Engineer: The target is a carrier domain-containing protein from Actinomycetes, perhaps one domain of a longer chain. Target sequence: MITVVSDEVVRTTTLDIIVDELELDIEPADVDVDADLIDVYGADSLGLIQVLARVNKQLSIRVPREQVVDLRTVTLLVQRIIEIRDGKGADQ
The binder is a 93-residue minibinder. Starting sequence, the first reference: SSDDELYEFFKLIALFFYDPIVELSDEIDKLEKAIERAEKKLEESEDEEESEELEEEIEEYTRERNEAARELREVYREAREEIREQRRELRRR

Predicted structure:
């Protein structure tokens, strides 16, 4: 039985993880999805890696190491996760 | 420039620490789920031989989970040390 994670589940899961992991004192819906997570929300390199580790745990979607450094906004993270789910953007 | 230096630092952290963190986290999760399933079977079992086998299985999964957790803590410790060293170097400039 194969279940495909919907775009909305990717978005809500990633937002919930970011708010929790970065200890943001705001609701997921209030996150600026285009703000730089490092500059605006104070993520460091390990924080971003931990977000992606939790995404892999919850969604079974692993971002290739080489792509991690460019994914500094929620929009970019979610877009890349969806592309990987769909077999695009990441070379298998 | 400083933007180039931050980018190269993030690449370094991801190069050494991303894959081990993701892989160990995934292994711990799989082992925890296996323990949970075995514990549920143990609660329902009325056969002593089956119960003993499940208890041994839980002990083995628990040992493996604890070893992976120790490894993951060491990876985080190493990553934090590297991040702390980079912060010191940036402040010196």
What does the site look like?

Analyst: It is a greasy patch with a charged rim. On the target's helices, I38, L46, L48, I49, L52, A53 and V68 supply the nonpolar surface, with S45, Q50, N56, K57 and R65 among them. Nearby loops add A43, D44, R62, V63, V69, D70 and R72. Helix 1 of the binder does most of the work: Y7, F10, I13, Y18, I21 and V22 face the nonpolar patch, while D19 and E23 pair with target arginines. Helix 2 adds Y76 and R80 near L46. Structures and binding effects alike are computed, judged in silico by how a model rates the interface; nothing here is measured.

Engineer: The first mutant combines F10M and K11E on helix 1 with Y76H on helix 2. Do these changes strengthen how the binder holds onto the target?

Analyst: No, binding is predicted to get much weaker, so the reference stays as it is. In the reference, binder F10 lies against S45, L48, V68 and V69 of the target; M10 keeps only S45 and V69. K11 rests on V69, whereas E11 merely grazes R65, E66 and V69. H76 gives up L46 but keeps Q50 and gains a hydrogen bond to it. A likely factor is the loss of F10's broad aromatic surface, though the three changes can't be separated.

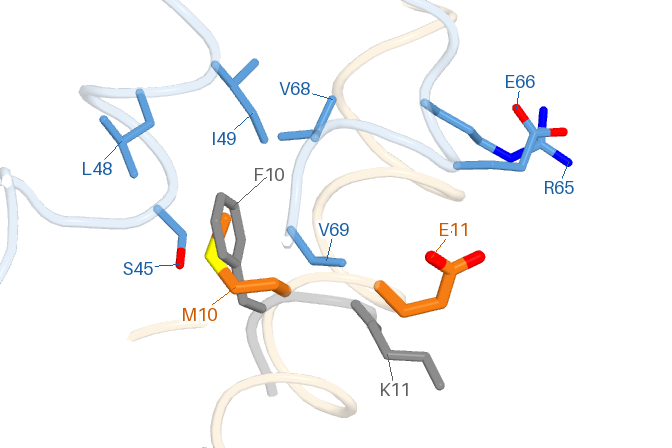
F10M and K11E in close-up, with the old side chains gray, the new ones orange and target residues including S45, L48, V68 and V69 blue. Throughout, dashed lines are the polar contacts of just the one model drawn; some don't hold up in repeat predictions, and the text doesn't count them.

Engineer: Next, V22T on helix 1 with R80S on helix 2. Does this pair render the binder less effective at binding the target?

Analyst: Yes, much less effective, by prediction, and neither change is kept. V22 sits against A53, N56 and R62 of the target, and R80 lies along L46. The model finds no dependable placement for the mutant, so its new contacts can't be read. Threonine is close to valine in size but more polar, which may suit the spot beside A53 less well; R80S also removes a long side chain, and the pair doesn't show which change matters more.

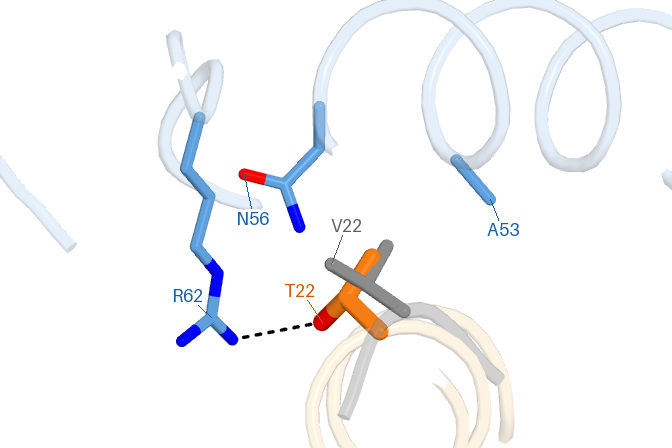
V22T in close-up, with target residues A53, N56 and R62.

Engineer: I21K is a single change in the middle of helix 1. How would you characterise its binding outcome?

Analyst: Severely impaired binding, as predicted, and the reference is unchanged. Binder I21 rests on I49, in the nonpolar part of the target's site. With lysine there, the model no longer settles on a trustworthy complex. The probable reason is charge: K21 would bring a positive group to a place where the reference offers only hydrocarbon.

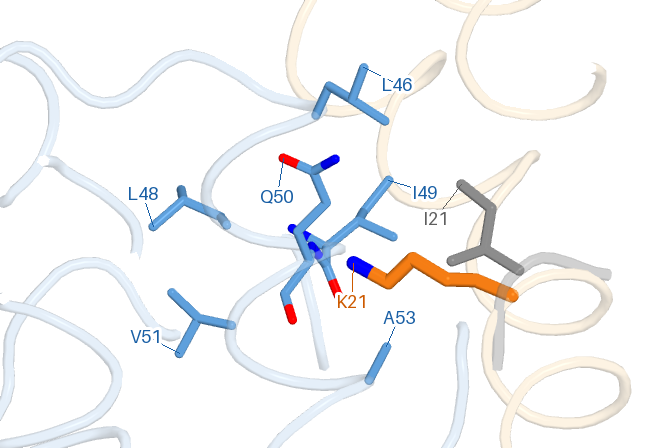
I21K laid onto the earlier design's pose, with target residues including L46, L48, I49 and A53.

Engineer: Now Y18S on helix 1 and I83L on helix 2. Do they strengthen the binder's hold?

Analyst: No, the hold is predicted to be much weaker, and both changes are dropped. Y18 is a hub in the reference: it covers I49, L52, V63, R65 and V68, and its side chain hydrogen-bonds to the backbone of V63. I83 only grazes D44 and L46. Again the mutant has no reliable modelled placement. Serine is far too small to replace tyrosine's surface, which probably accounts for much of the loss, although I83L is present too.

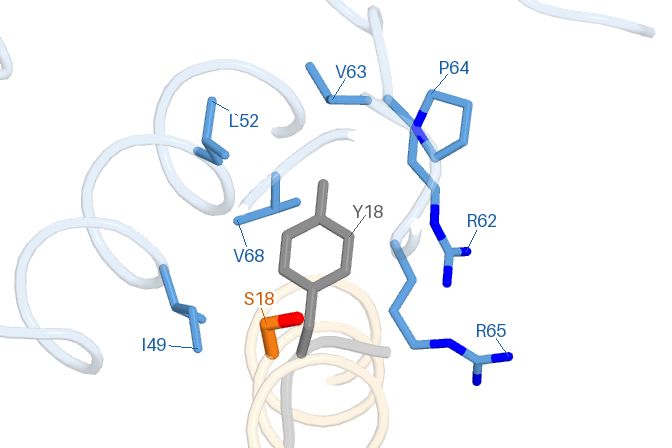
Y18S laid onto the earlier design's pose, with target residues including I49, L52, V63, R65 and V68.

Engineer: The next mutant carries A14F and E23D, both on helix 1. Is it less effective at binding the target?

Analyst: No, it is predicted to be more effective, and with both changes it becomes the new reference. A14 only brushes I49, R65 and V69. F14 reaches across L48, I49, L52, R65, V68 and V69. At position 23, the shorter acid keeps its salt bridge with R62 but no longer lies against it. Y7 also shifts, gaining a hydrogen bond to the backbone of V69. The large aromatic ring at 14 plausibly helps by covering more of the nonpolar patch, but E23D came with it, so the gain belongs to the pair.

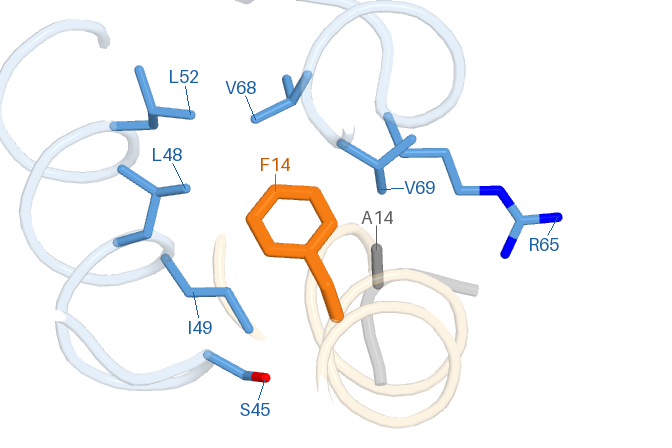
A14F in close-up, with target residues including L48, I49, L52, R65, V68 and V69.

Engineer: From that new reference, take Y7M and Y18F together. Characterise the outcome.

Analyst: Impaired binding, by prediction, so Y7 and Y18 remain. Y7 lies against I38 and R72 and hydrogen-bonds to both D70 and the backbone of V69. M7 touches V69 and R72 without either hydrogen bond. F18 still covers I49, L52 and R65 but loses V63. Methionine can't replace the polar half of Y7's role, a plausible cause, yet the mutant doesn't separate that from the change at 18.

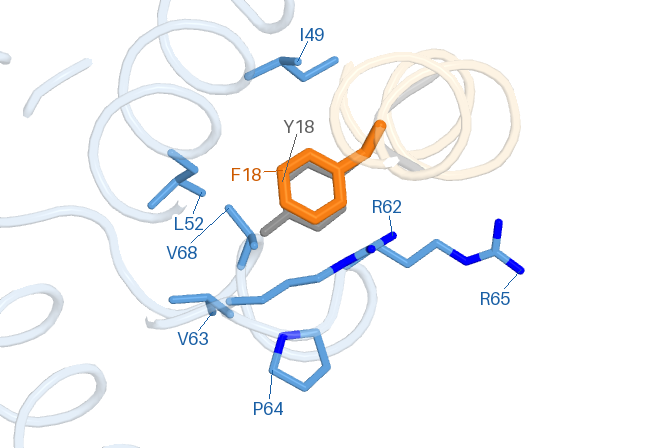
Y18F in close-up, with target residues including I49, L52, V63 and R65.

Engineer: D26S is a single change further along helix 1. Does it strengthen binding?

Analyst: No, the model predicts much weaker binding, and D26 stays. In the reference, D26 hydrogen-bonds to the target's N56 and forms a salt bridge with R62. S26 merely skims N56 and does nothing for R62. Serine has no charge to offer the arginine, which is the likeliest reason for the drop.

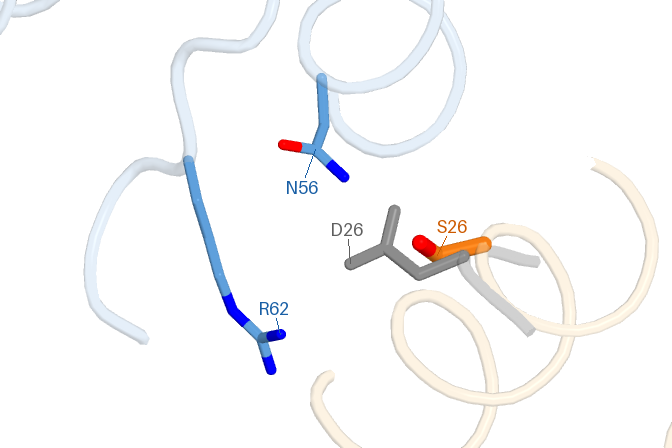
D26S in close-up, with target residues N56 and R62.

Engineer: Then Y18W on helix 1, with Y76F and I83R on helix 2. Is this mutant less effective?

Analyst: Yes, far less effective, as predicted, and none of the three is carried forward. Y18 covers I49, L52, V63 and R65 and hydrogen-bonds to the backbone of V63; Y76 lies on L46 and Q50; I83 rests on L46. No confident arrangement emerges for the mutant, so the contacts don't explain the result. Tryptophan may simply be too bulky at 18, and I83R puts a charge near a leucine, but the blame can't be divided.

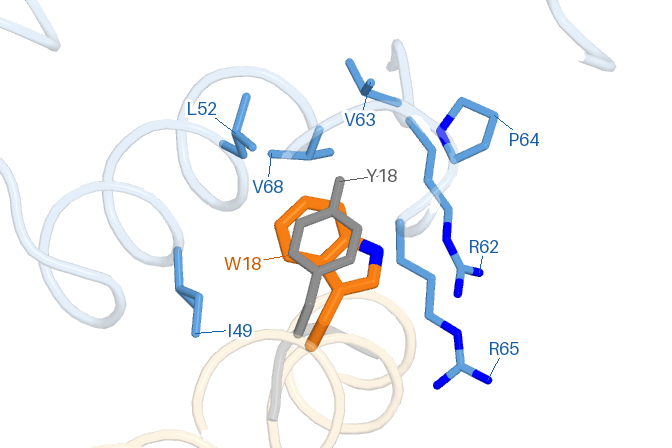
Y18W in close-up, with target residues including I49, L52, V63 and R65.

Engineer: Back to position 26, now with D26N alone. How does binding come out?

Analyst: Impaired, according to the prediction, though not as badly as with D26S. The reference keeps its aspartate. This is an informative comparison: N26 is almost the same size as D26 and keeps the hydrogen bond to N56, but the salt bridge with R62 is gone. That suggests the negative charge itself matters here. Contacts from A79 and I83 to L46 also vanish on helix 2, for reasons the model doesn't make obvious.

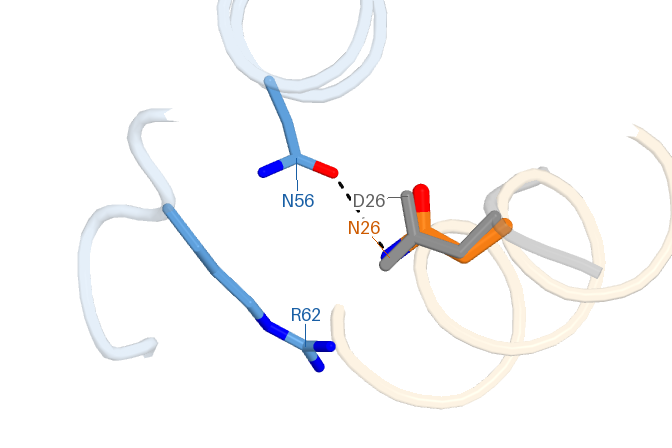
D26N in close-up, with target residues N56 and R62.

Engineer: Y7Q and F17R on helix 1, plus R87E on helix 2. Do they strengthen the hold on the target?

Analyst: No, it is predicted to weaken, and all three are discarded. Q7 has no lasting contact with the target, so the packing on I38 and R72 and the hydrogen bonds to D70 and the V69 backbone all disappear. Position 17 only skirts I49 before and after. R87 sits at the edge of D44, and E87 loses even that. Glutamine lacks tyrosine's aromatic surface, a reasonable part of the explanation; placing an acid near D44 may not help either.

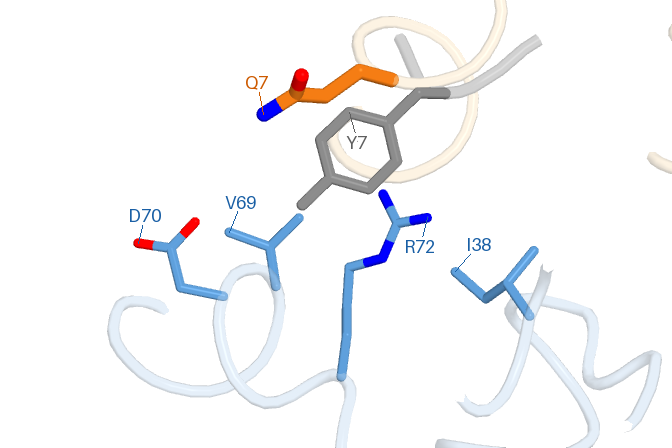
Y7Q in close-up, with target residues I38, V69, D70 and R72.

Engineer: I21V revisits the position where lysine was tried. Does it make the binder less effective?

Analyst: No; it is predicted to be about equally effective. With no gain, the reference keeps I21. Like isoleucine, V21 rests on the target's I49. Valine is slightly smaller but just as nonpolar, so it probably satisfies the same need.

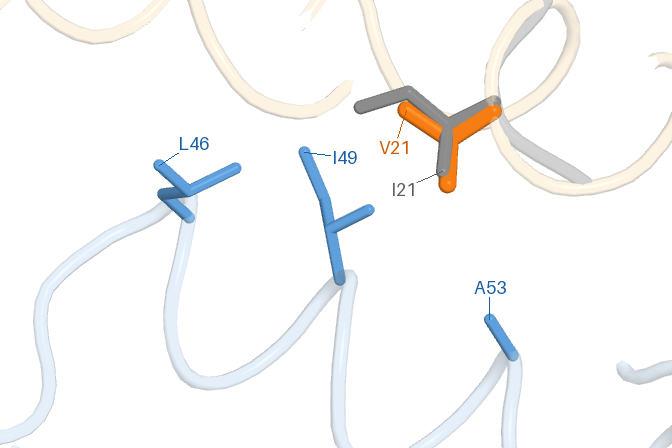
I21V in close-up, with target residues L46, I49 and A53.

Engineer: Next come neighbours on helix 1, Y18L and D19N. Characterise the result.

Analyst: Impaired binding, by prediction, and both originals stay. L18 still covers I49, L52 and R65, but loses V63 and the hydrogen bond to its backbone. D19 forms salt bridges with R62 and R65; N19 only leans on R65. Removing the negative charge between two arginines is a plausible cost, although the change at 18 may share it.

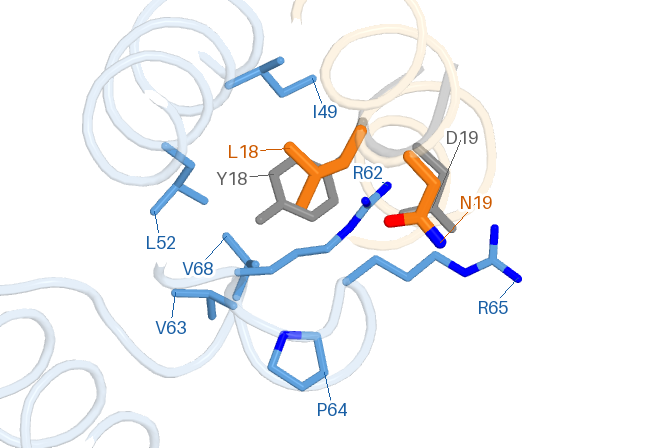
Y18L and D19N in close-up, with target residues including I49, L52, R62, V63 and R65.

Engineer: On helix 2, Y76K alone. Does it strengthen how the binder holds on?

Analyst: Yes, binding is predicted to strengthen, and K76 joins the reference. Y76 lies against L46 and Q50. K76 lets go of L46, stays against Q50 and adds a hydrogen bond to it, while I83 now touches D44. As this is a single change, the predicted gain is its own. A flexible, polar side chain seems to suit the polar Q50 at this edge of the site.

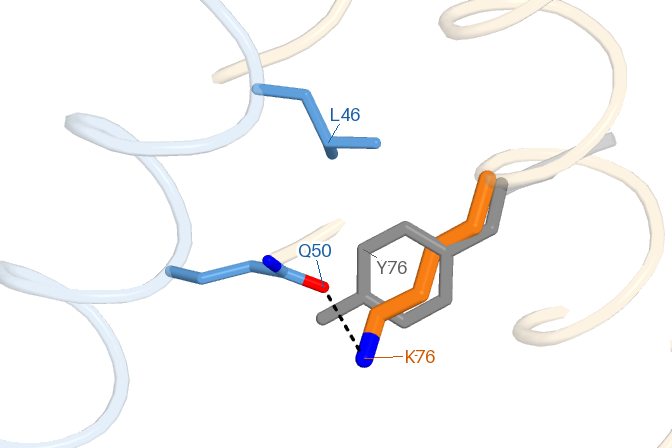
Y76K in close-up, with target residues L46 and Q50.

Engineer: I13W on helix 1, made on the reference with K76. Less effective?

Analyst: Yes, much less effective, in the model's view, so I13 remains. I13 rests on the target's S45. W13 finds no stable contact at all, and nearby F10 loses its backbone hydrogen bond to S45. Tryptophan is much larger than isoleucine, and probably too large for the room beside that serine.

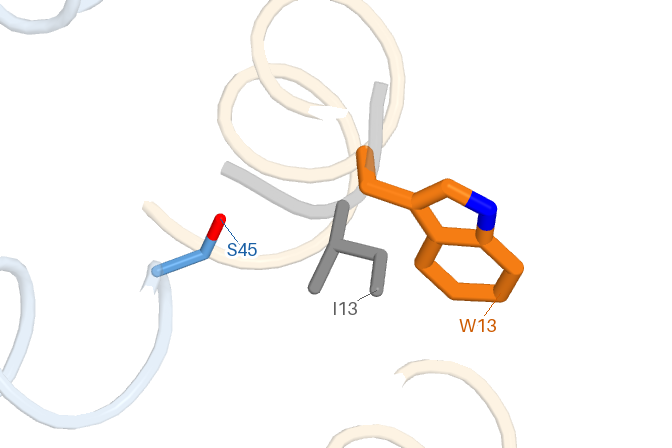
I13W in close-up, with target residue S45.

Engineer: Y7D puts an acid near the target's R72. How would you characterise its binding?

Analyst: As impaired, by prediction, and Y7 is retained. D7 does form a salt bridge with R72, but gives up the packing on I38 and R72 and the hydrogen bonds to D70 and the V69 backbone. One new charge pair apparently doesn't repay the lost aromatic surface. Since this change stands alone, it gives the clearest support for tyrosine at 7.

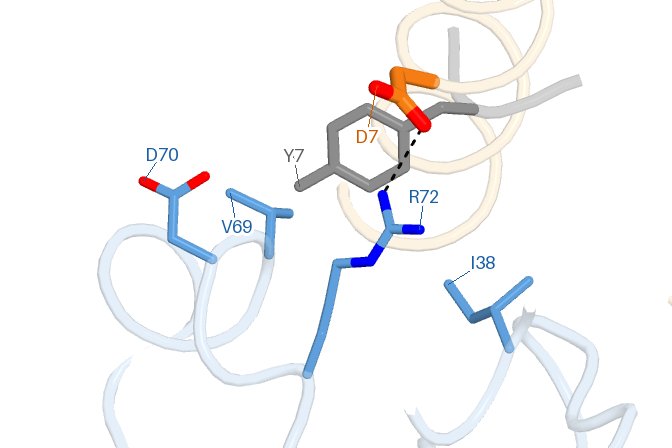
Y7D in close-up, with target residues I38, V69, D70 and R72.

Engineer: Y18L returns, this time with D26R. Does the pair strengthen binding?

Analyst: No, binding is predicted to weaken, and neither change is kept. L18 again covers I49, L52 and R65 without reaching V63. D26 holds N56 by a hydrogen bond in the current reference; R26 only glances off N56 and K57. Putting a positive charge near K57 and R62 is probably unfavorable, but the pair leaves each share unknown.

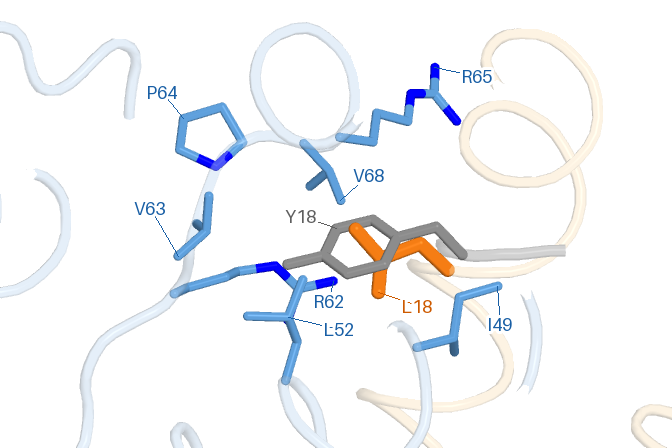
Y18L in close-up, with target residues including I49, L52, V63 and R65.

Engineer: And Y18F, S25V and D26E, all on helix 1. Does this mutant bind less effectively?

Analyst: No, more effectively, the model predicts, and all three changes enter the reference. F18 keeps I49, L52 and R65 but gives up V63 and the hydrogen bond to its backbone. V25 settles on A53, which S25 only brushed. E26 keeps the hydrogen bond to N56 and adds a salt bridge with R62. Elsewhere, K11 pairs with D70. Extra nonpolar contact and a well-placed negative charge plausibly outweigh what Y18 loses, but no single change can claim the gain.

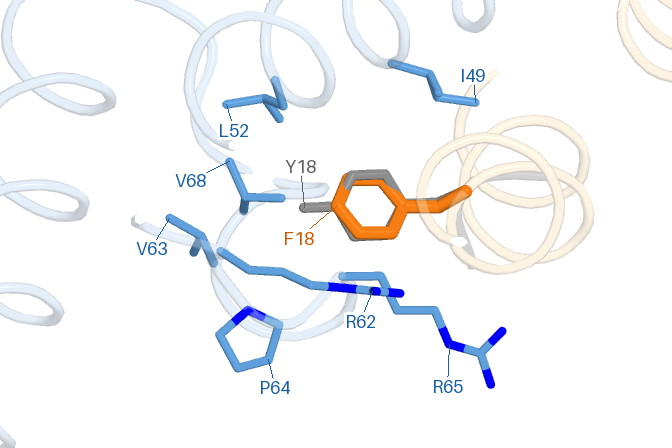
Y18F in close-up, with target residues including I49, L52, V63 and R65.

Engineer: Which design stands best overall?

Analyst: This one. It combines A14F, E23D, Y76K, Y18F, S25V and D26E, and is predicted to bind far better than the starting design, with a confidently modelled interface. Whether it really binds is unknown. Final sequence: SSDDELYEFFKLIFLFFFDPIVDLVEEIDKLEKAIERAEKKLEESEDEEESEELEEEIEEYTRERNEAARELREVKREAREEIREQRRELRRR

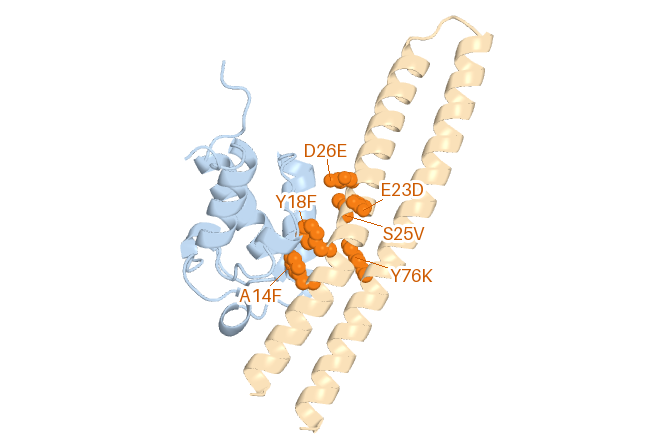
The whole final complex, with the target pale blue, the binder pale orange and the side chains that differ from the start shown as orange spheres.

Engineer: So what does this target want from a binder?

Analyst: The predictions favor a helix with a nonpolar face and acids beside it. Large aromatics at 10, 14 and 18 cover the patch around L48, I49, L52 and V68. At 18, phenylalanine appears in both a weaker and a stronger mutant, so the tyrosine's hydrogen bond looks dispensable in the right company; serine, leucine and tryptophan appear only in weaker ones. Position 7 favors tyrosine, which combines surface for I38 and R72 with a hydrogen bond to D70.

Smaller nonpolar residues suit the tighter spots. Isoleucine or valine serves at 21, against I49, while lysine there is predicted to be very costly. Isoleucine fits at 13, beside S45, where tryptophan doesn't. Valine at 22 and 25 meets A53, though the evidence at both comes from combined changes.

The arginines R62 and R65 call for negative charge. Acids at 19, 23 and 26 supply it, and the evidence is clearest at 26, where losing the charge alone weakens predicted binding. On helix 2, lysine at 76 suits Q50, and in the final model R87 pairs with D44. What to avoid, then, is charge against the nonpolar center, oversized rings in tight spots, and the loss of acids that face the arginines.